# Minibinder design against a Clostridia HTH marR-type domain-containing protein

Target sequence: MNGIEFLSDSAKLYQNTVMPVCKKYGLTYMEFSVLMFLYNNPQYNTAAQVVAMRHIAKSHVSVSVNSLMEKGLLSGEKCPDKRITRLSVTENGASVAKNGRAAQKEFAEILCGGFSARERETFLTLLNKMGANVADYFNVKRSGYSG

Starting binder: MLEKLKKLIRSKGKEIVSKFLKGDPELQKKSLKIVEKGDIFDIIEWVFDMAEIVKEKGGSEEAEARLTILLALAVLYVILKEEEEKKQ

Computed backbone of the complex, before any changes:
Amino acid sequence: MNGIEFLSDSAKLYQNTVMPVCKKYGLTYMEFSVLMFLYNNPQYNTAAQVVAMRHIAKSHVSVSVNSLMEKGLLSGEKCPDKRITRLSVTENGASVAKNGRAAQKEFAEILCGGFSARERETFLTLLNKMGANVADYFNVKRSGYSG
Amino acid sequence: MLEKLKKLIRSKGKEIVSKFLKGDPELQKKSLKIVEKGDIFDIIEWVFDMAEIVKEKGGSEEAEARLTILLALAVLYVILKEEEEKKQ
Repeated sequence: MNGIEFLSDSAKLYQNTVMPVCKKYGLTYMEFSVLMFLYNNPQYNTAAQVVAMRHIAKSHVSVSVNSLMEKGLLSGEKCPDKRITRLSVTENGASVAKNGRAAQKEFAEILCGGFSARERETFLTLLNKMGANVADYFNVKRSGYSG
Repeated sequence: MLEKLKKLIRSKGKEIVSKFLKGDPELQKKSLKIVEKGDIFDIIEWVFDMAEIVKEKGGSEEAEARLTILLALAVLYVILKEEEEKKQ
């Protein structure tokens, strides 16, 4: 299995793992992602900030924010002297987000399932070595590249 | 241990941003904010976003390897943090 196959399969696993929460609360995957971003990063509380931080088209962020507000998961406070709406995750939104976070953690448990505590420590060590080997290979390849 | 691992995750993410996003300053700025200040699951979603971008640009062996390692480190962090919280 090459790296792009692993990354693609892991993304599918992540989406499949969070999708039951999406279905339960009537969310698209994009709406779920926007809600979780705002829940996890309360210092960012406008649609423009979501657009600035995520690879989601501005129109899709707008649609998702409006949908989340209609569903009562976000609330907005319009600043009277500016054309800015400040977003907050509501109590209902936080309840959904807590279920979302549990599903996100389940993704990690599935991906690393069956590891003992000793295996997890070994895995960390091996990942560090693999990272060093990758860096060394491409530094040598880059250094040996002469024109 | 967990704090060192989180710092490692952020450092490796910053390396990816600096090496592979130089030609897209807006994407670079967005990515740096996620990597430096994002929640661990924001970083995981960022990895999936970057993997799609790398695929769309025809692939890169180095970027794919680094994203794979970063994903594994991030997922391991989630598991280790859960285990630490359950001991309380």

All structures and binding outcomes here were predicted by computation, not measured.

## Binder helix 3 and its flanks

Step 1 combined I34V, F41M and E45L. Binder Ile34 had touched target Met53, and Phe41 had lain against target Arg101, Gln104 and Lys105. Binder Glu45 had hydrogen-bonded to target Tyr14 and formed a salt bridge with Arg54. Predicted affinity rose, and this variant became the baseline. Met41 now met target Tyr14 and Gln104, Leu45 rested on target Tyr14 and Arg54, and Val34 only grazed Met53. Nonpolar cover for the tyrosine ring may have outweighed the lost polar bonds, though no mutation was tested alone.

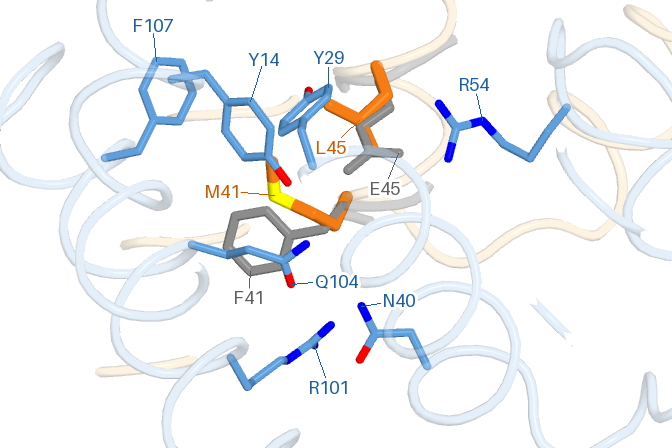
F41M and E45L near target Tyr14, Arg54 and Gln104, with old side chains gray, new ones orange and target residues blue. Here and below, any dashes link polar atoms that lie close in one sampled model; only those that persist from model to model count as bonds in the text.

Step 2 tried K19F, L27T, E82T and E83W. Lys19 had brushed target Phe138 and Asn139, and Leu27 target His55, while Glu82 and Glu83 had paired with target Lys105 and Arg120. The calculation disfavored the set. Phe19 reached target Arg142 and Trp83 target Ala117, perhaps a poor exchange for the glutamates' salt bridges.

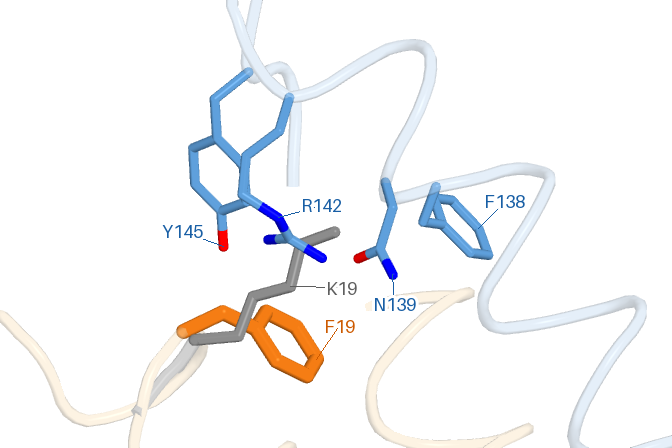
K19F beside target Phe138, Asn139 and Arg142.

Step 3 made F48M, R66I, L76I and L80F. Phe48 had nestled among target Ser10, Ala11, Tyr14 and Phe107, and Leu76 against target Arg120 and Leu124; binder Arg66 and Leu80 had made only glancing contacts. Predicted affinity fell sharply. Phe80 gained contacts, but Met48 missed target Phe107, suggesting that a flexible chain filled this site less well than a ring.

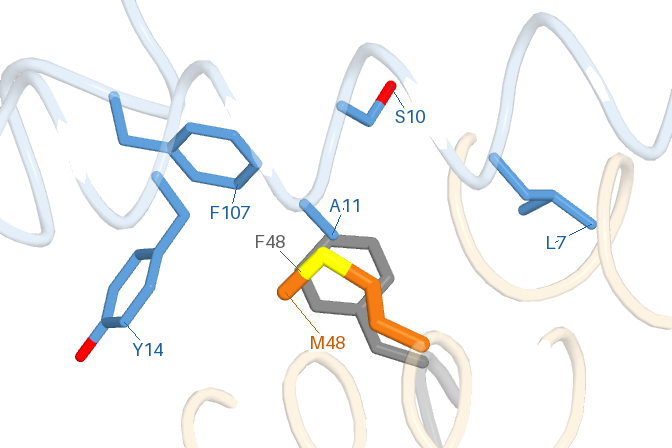
F48M among target Ser10, Ala11, Tyr14 and Phe107.

In step 4, L45K and F48I altered two neighbors of target Tyr14, while I79Y and E83D altered two partners of target Arg120. The predicted effect was strongly negative. The binder could not be placed reliably, leaving no new contacts to interpret.

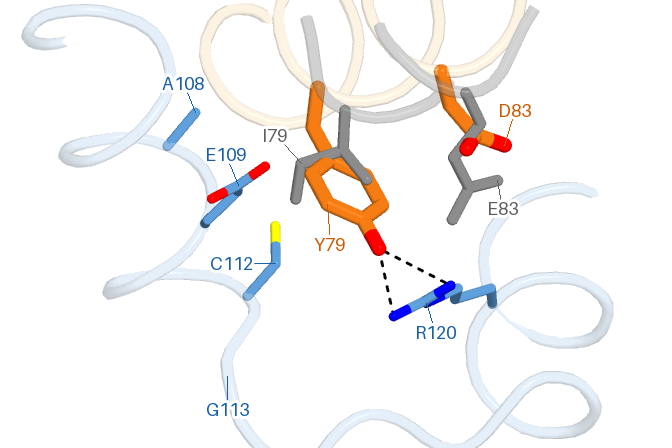
I79Y and E83D with target Ala108, Glu109, Cys112 and Arg120.

Step 5 changed the same Tyr14 neighbors with L45R and F48W, adding I53V and L67M. Ile53 had skimmed target His55, and Leu67 had touched target Leu7. The variant was far inferior by the score, again without a dependable binding mode. In both steps, a positive charge at binder position 45 might have repelled target Arg54.

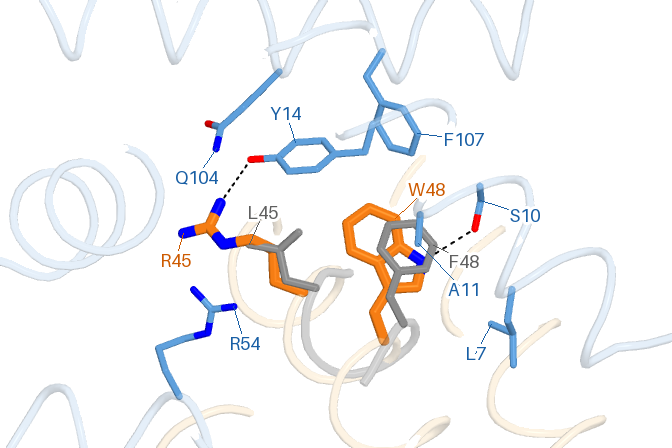
F48W and L45R with target Tyr14, Arg54 and Phe107.

## Binder helices 2 and 4

Step 6 introduced K33P, K37E, V75S and E82D. Lys33 had touched target Met53, and the Lys37 backbone had bonded to target Gln43. Val75 had sat against target Ala108, Leu111 and Cys112, and Glu82 against target Lys105. Predicted affinity was essentially unchanged, and the baseline stayed. Ser75 made only faint contact, a loss possibly offset by a new hydrogen bond from Glu37 to target Tyr44. Asp82 preserved the salt bridge.

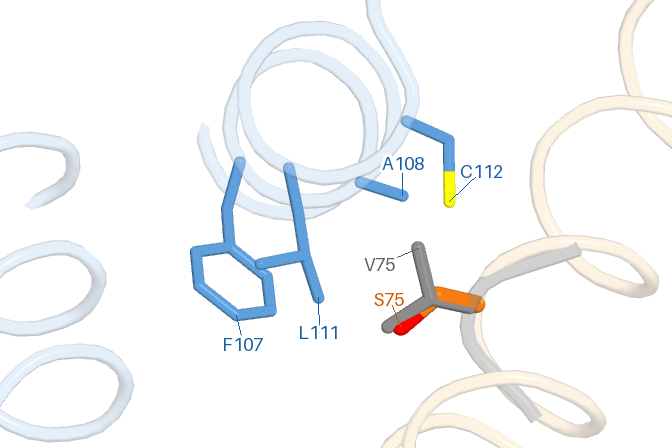
V75S facing target Ala108, Leu111 and Cys112.

Step 7 joined K30R and L45Y to E82D. Lys30 had bonded to the backbone of target Val51 and lain along Ala52 and Met53; Leu45 had covered target Tyr14 and Arg54. The combination was expected to reduce affinity greatly. Arg30 bonded to the target Ala52 backbone instead, and Tyr45 to target Tyr14, while binder Phe48 lost target Phe107. The bulkier tyrosine may have disturbed the packing nearby.

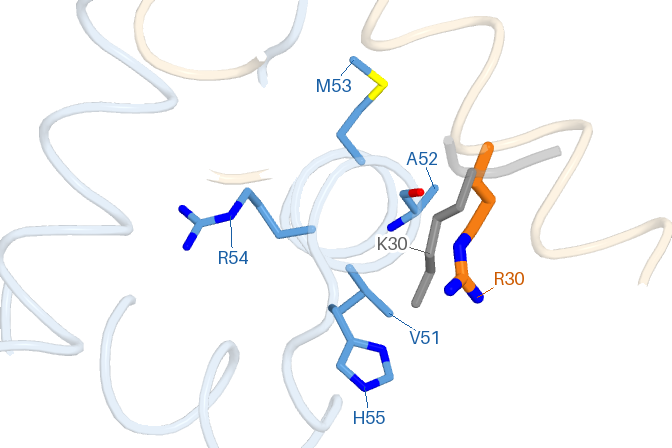
K30R alongside target Val51, Ala52 and Met53.

Step 8 comprised E62Y, L71F and K86L. Glu62 had touched target Phe138, Leu71 had spanned target Leu7 and Leu111, and binder Lys86 had lacked a steady partner. The calculation strongly disfavored these mutations. The binder shifted, Phe71 met target Phe6 and Leu7 but not Leu111, and Tyr62 held no lasting contact. The ring at 71 was perhaps too large for the original fit.

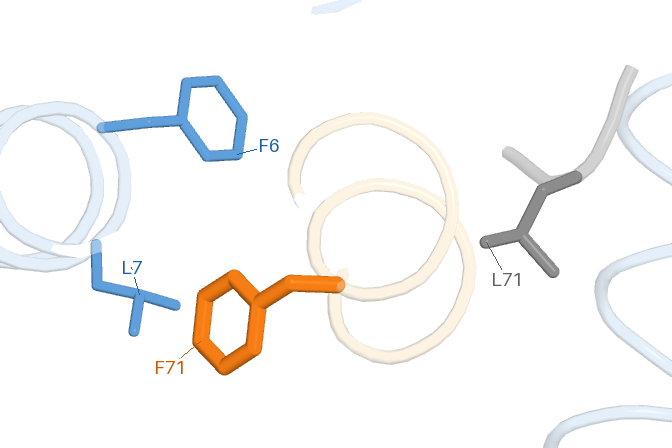
L71F near target Phe6 and Leu7, with the baseline binder laid onto the variant's pose.

## Around target Leu7 and Tyr14

Step 9 replaced three leucines through L45I, L67H and L76A. Their target partners had been Tyr14 and Arg54 for the first, Leu7 for the second, and Arg120 and Leu124 for the third. Predicted affinity fell steeply, and no trustworthy complex emerged. Disrupting nonpolar packing at several sites together was a plausible cause.

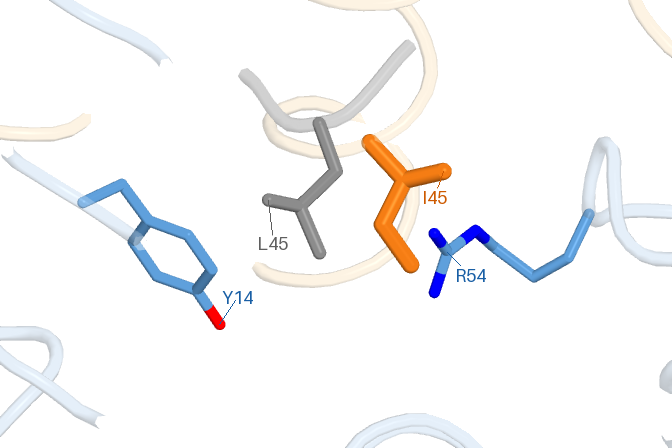
L45I near target Tyr14 and Arg54, with the variant laid onto the baseline's pose.

Step 10 tested K37R, F48L and D49K. Lys37 had made its backbone bond to target Gln43, Phe48 had reached both target Tyr14 and Phe107, and Asp49 had touched target His55. The predicted effect was large and negative. Arg37 and Lys49 kept those contacts, but Leu48 lost both aromatic partners, and binder Leu45 lost target Arg54. Leucine probably underfilled the site, and Lys49 may also have repelled that arginine.

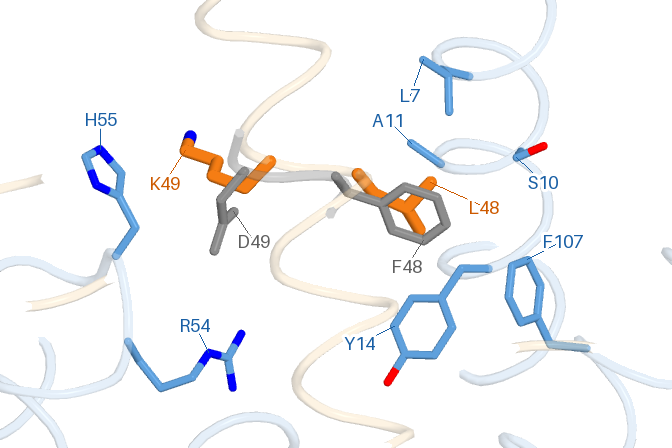
F48L and D49K with target Tyr14, Arg54, His55 and Phe107.

## Target Phe115 to Leu127

Step 11 brought I53R, L73D, L76M and E82D. Ile53 had grazed target His55, Leu73 had touched target Leu127, Leu76 had met target Arg120 and Leu124, and Glu82 had paired with target Lys105. The calculation favored this variant, which became the new baseline. Met76 kept the leucine's partners and added target Phe115 and Phe123, so its longer, flexible chain plausibly fitted this hydrophobic patch better, although its effect was not isolated. Binder Asp82 retained the salt bridge, while Asp73 made little contact and Arg53 none that persisted.

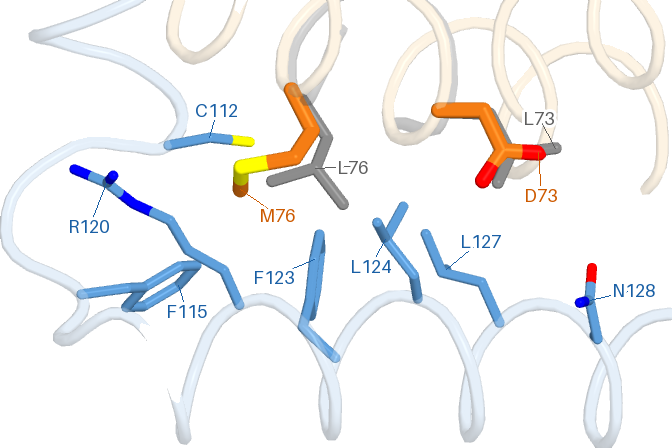
L76M and L73D beside target Phe115, Phe123, Leu124 and Leu127.

## The rim and the target's N-terminal helix

Step 12 applied L5F, D42N, A51P and E64R. Binder Leu5, Ala51 and Glu64 had touched target Leu124, Leu7 and Ile4, respectively. Asp42 had engaged target Phe37, hydrogen-bonded to Asn41 and formed a salt bridge with Arg54. By the score, the result was far inferior. The binder moved, and none of the new residues held a steady contact. Proline may have distorted helix 3, compounding the loss of charge at 42.

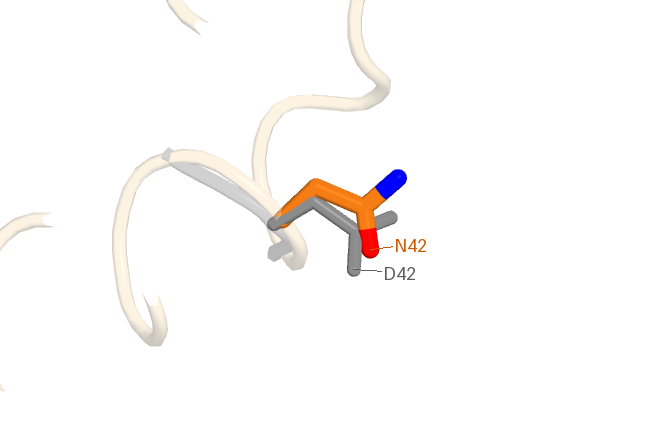
D42N, with the baseline binder laid onto the variant's pose.

Step 13 consisted of L5I, K30I and E61R. Leu5 had rested on target Leu124, Lys30 had bonded to the target backbone at Val51 and Arg54, and Glu61 had met target Phe138 and paired with Lys141. Predicted affinity fell. Binder Ile5 kept its contact, but Ile30 could not make the lysine's hydrogen bonds and Arg61 lost the salt bridge; either loss could have mattered.

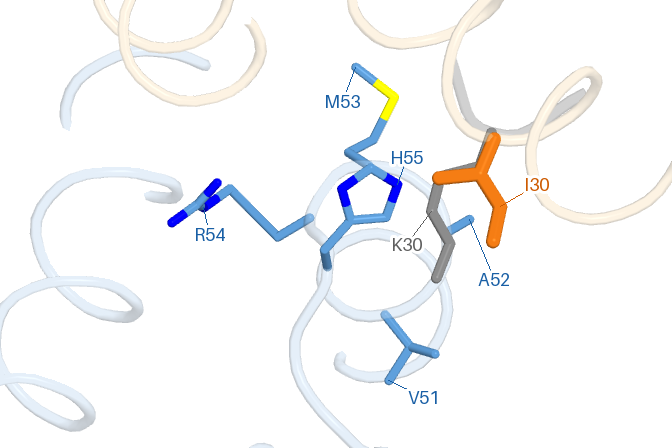
K30I next to target Val51, Ala52 and Arg54.

In step 14, D39E, E64M and L80Y changed residues that had touched target Asn40 and Asn41, Ile4, and Arg120, respectively. These mutations were expected to reduce affinity substantially. Met64 added target Leu7, and Tyr80 added target Leu124 and a bond to the Glu121 backbone. However, binder Leu67 lost target Leu7 and binder Leu71 lost target Leu111, so the gains may have come at the expense of established packing.

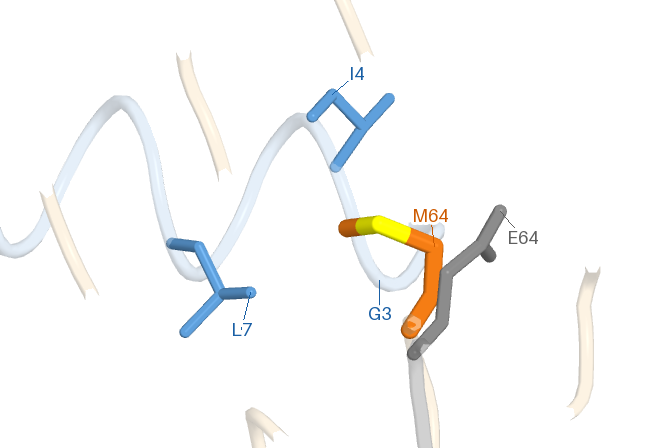
E64M near target Gly3, Ile4 and Leu7.

Step 15 involved D73E, I79V and L80H. Asp73 had skimmed target Leu124 and Leu127, Ile79 had lain against target Ala108, Glu109 and Cys112, and Leu80 against target Arg120. The predicted effect was negative. Binder Val79 kept its partners, but His80 made only slight contact, and binder Ala72 and Val75 lost target Leu127 and Cys112. Helix 4 seemed to sit less snugly.

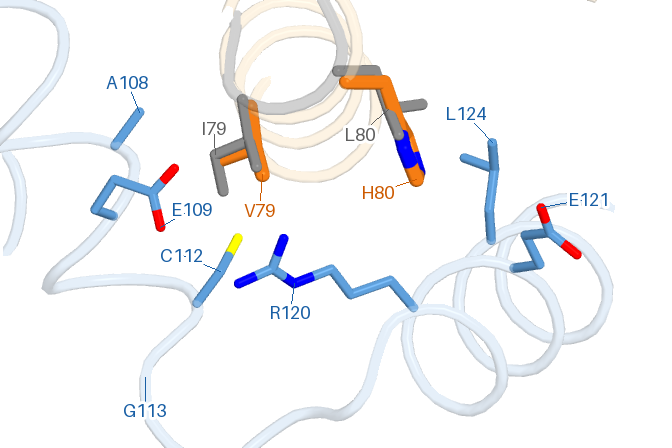
I79V and L80H with target Ala108, Cys112 and Arg120.

Step 16 made L5Y, E61R and L67G. Leu5 had contacted target Leu124, Glu61 target Phe138 and Lys141, and Leu67 target Leu7. The calculation heavily disfavored the variant and found no reliable placement for it. Glycine might have left a gap and loosened helix 4, alongside the charge reversal at 61.

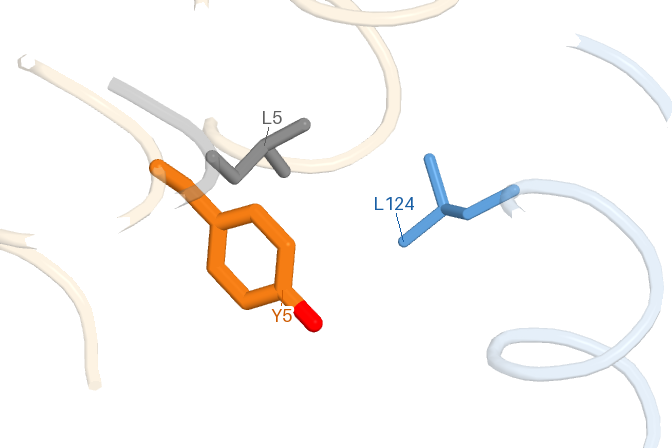
L5Y near target Leu124, with the variant laid onto the baseline's pose.

## The whole interface

The best design came from step 11 and carried I34V, F41M, E45L, I53R, L73D, L76M and E82D. It was far superior to the start by the score, and its interface was predicted with confidence.

Final binder: MLEKLKKLIRSKGKEIVSKFLKGDPELQKKSLKVVEKGDIMDIILWVFDMAERVKEKGGSEEAEARLTILLADAVMYVILKDEEEKKQ

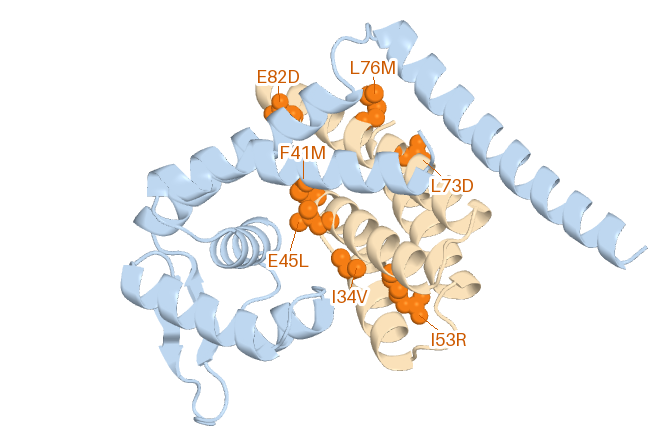
The final complex, with the target pale blue, the binder pale orange and side chains that differ from the start as orange spheres.

The predictions favored a closely fitted nonpolar core. Binder Met41, Leu45 and Phe48 surrounded target Tyr14, binder Leu67 and Leu71 covered target Leu7, and binder Met76 reached target Phe115 and Phe123. Around this core, they favored binder Lys30 for hydrogen bonds to the target backbone, and acidic residues at binder positions 42, 61, 82 and 83 opposite target Arg54, Lys141, Lys105 and Arg120.

Because mutations came in groups, lessons about single positions remained inferences. Still, every variant that replaced binder Leu45, Phe48 or Leu67 was strongly disfavored, even with a similar side chain. The predictions also argued against removing those acidic charges, putting proline in helix 3, and placing aromatic rings at binder positions 71 or 80.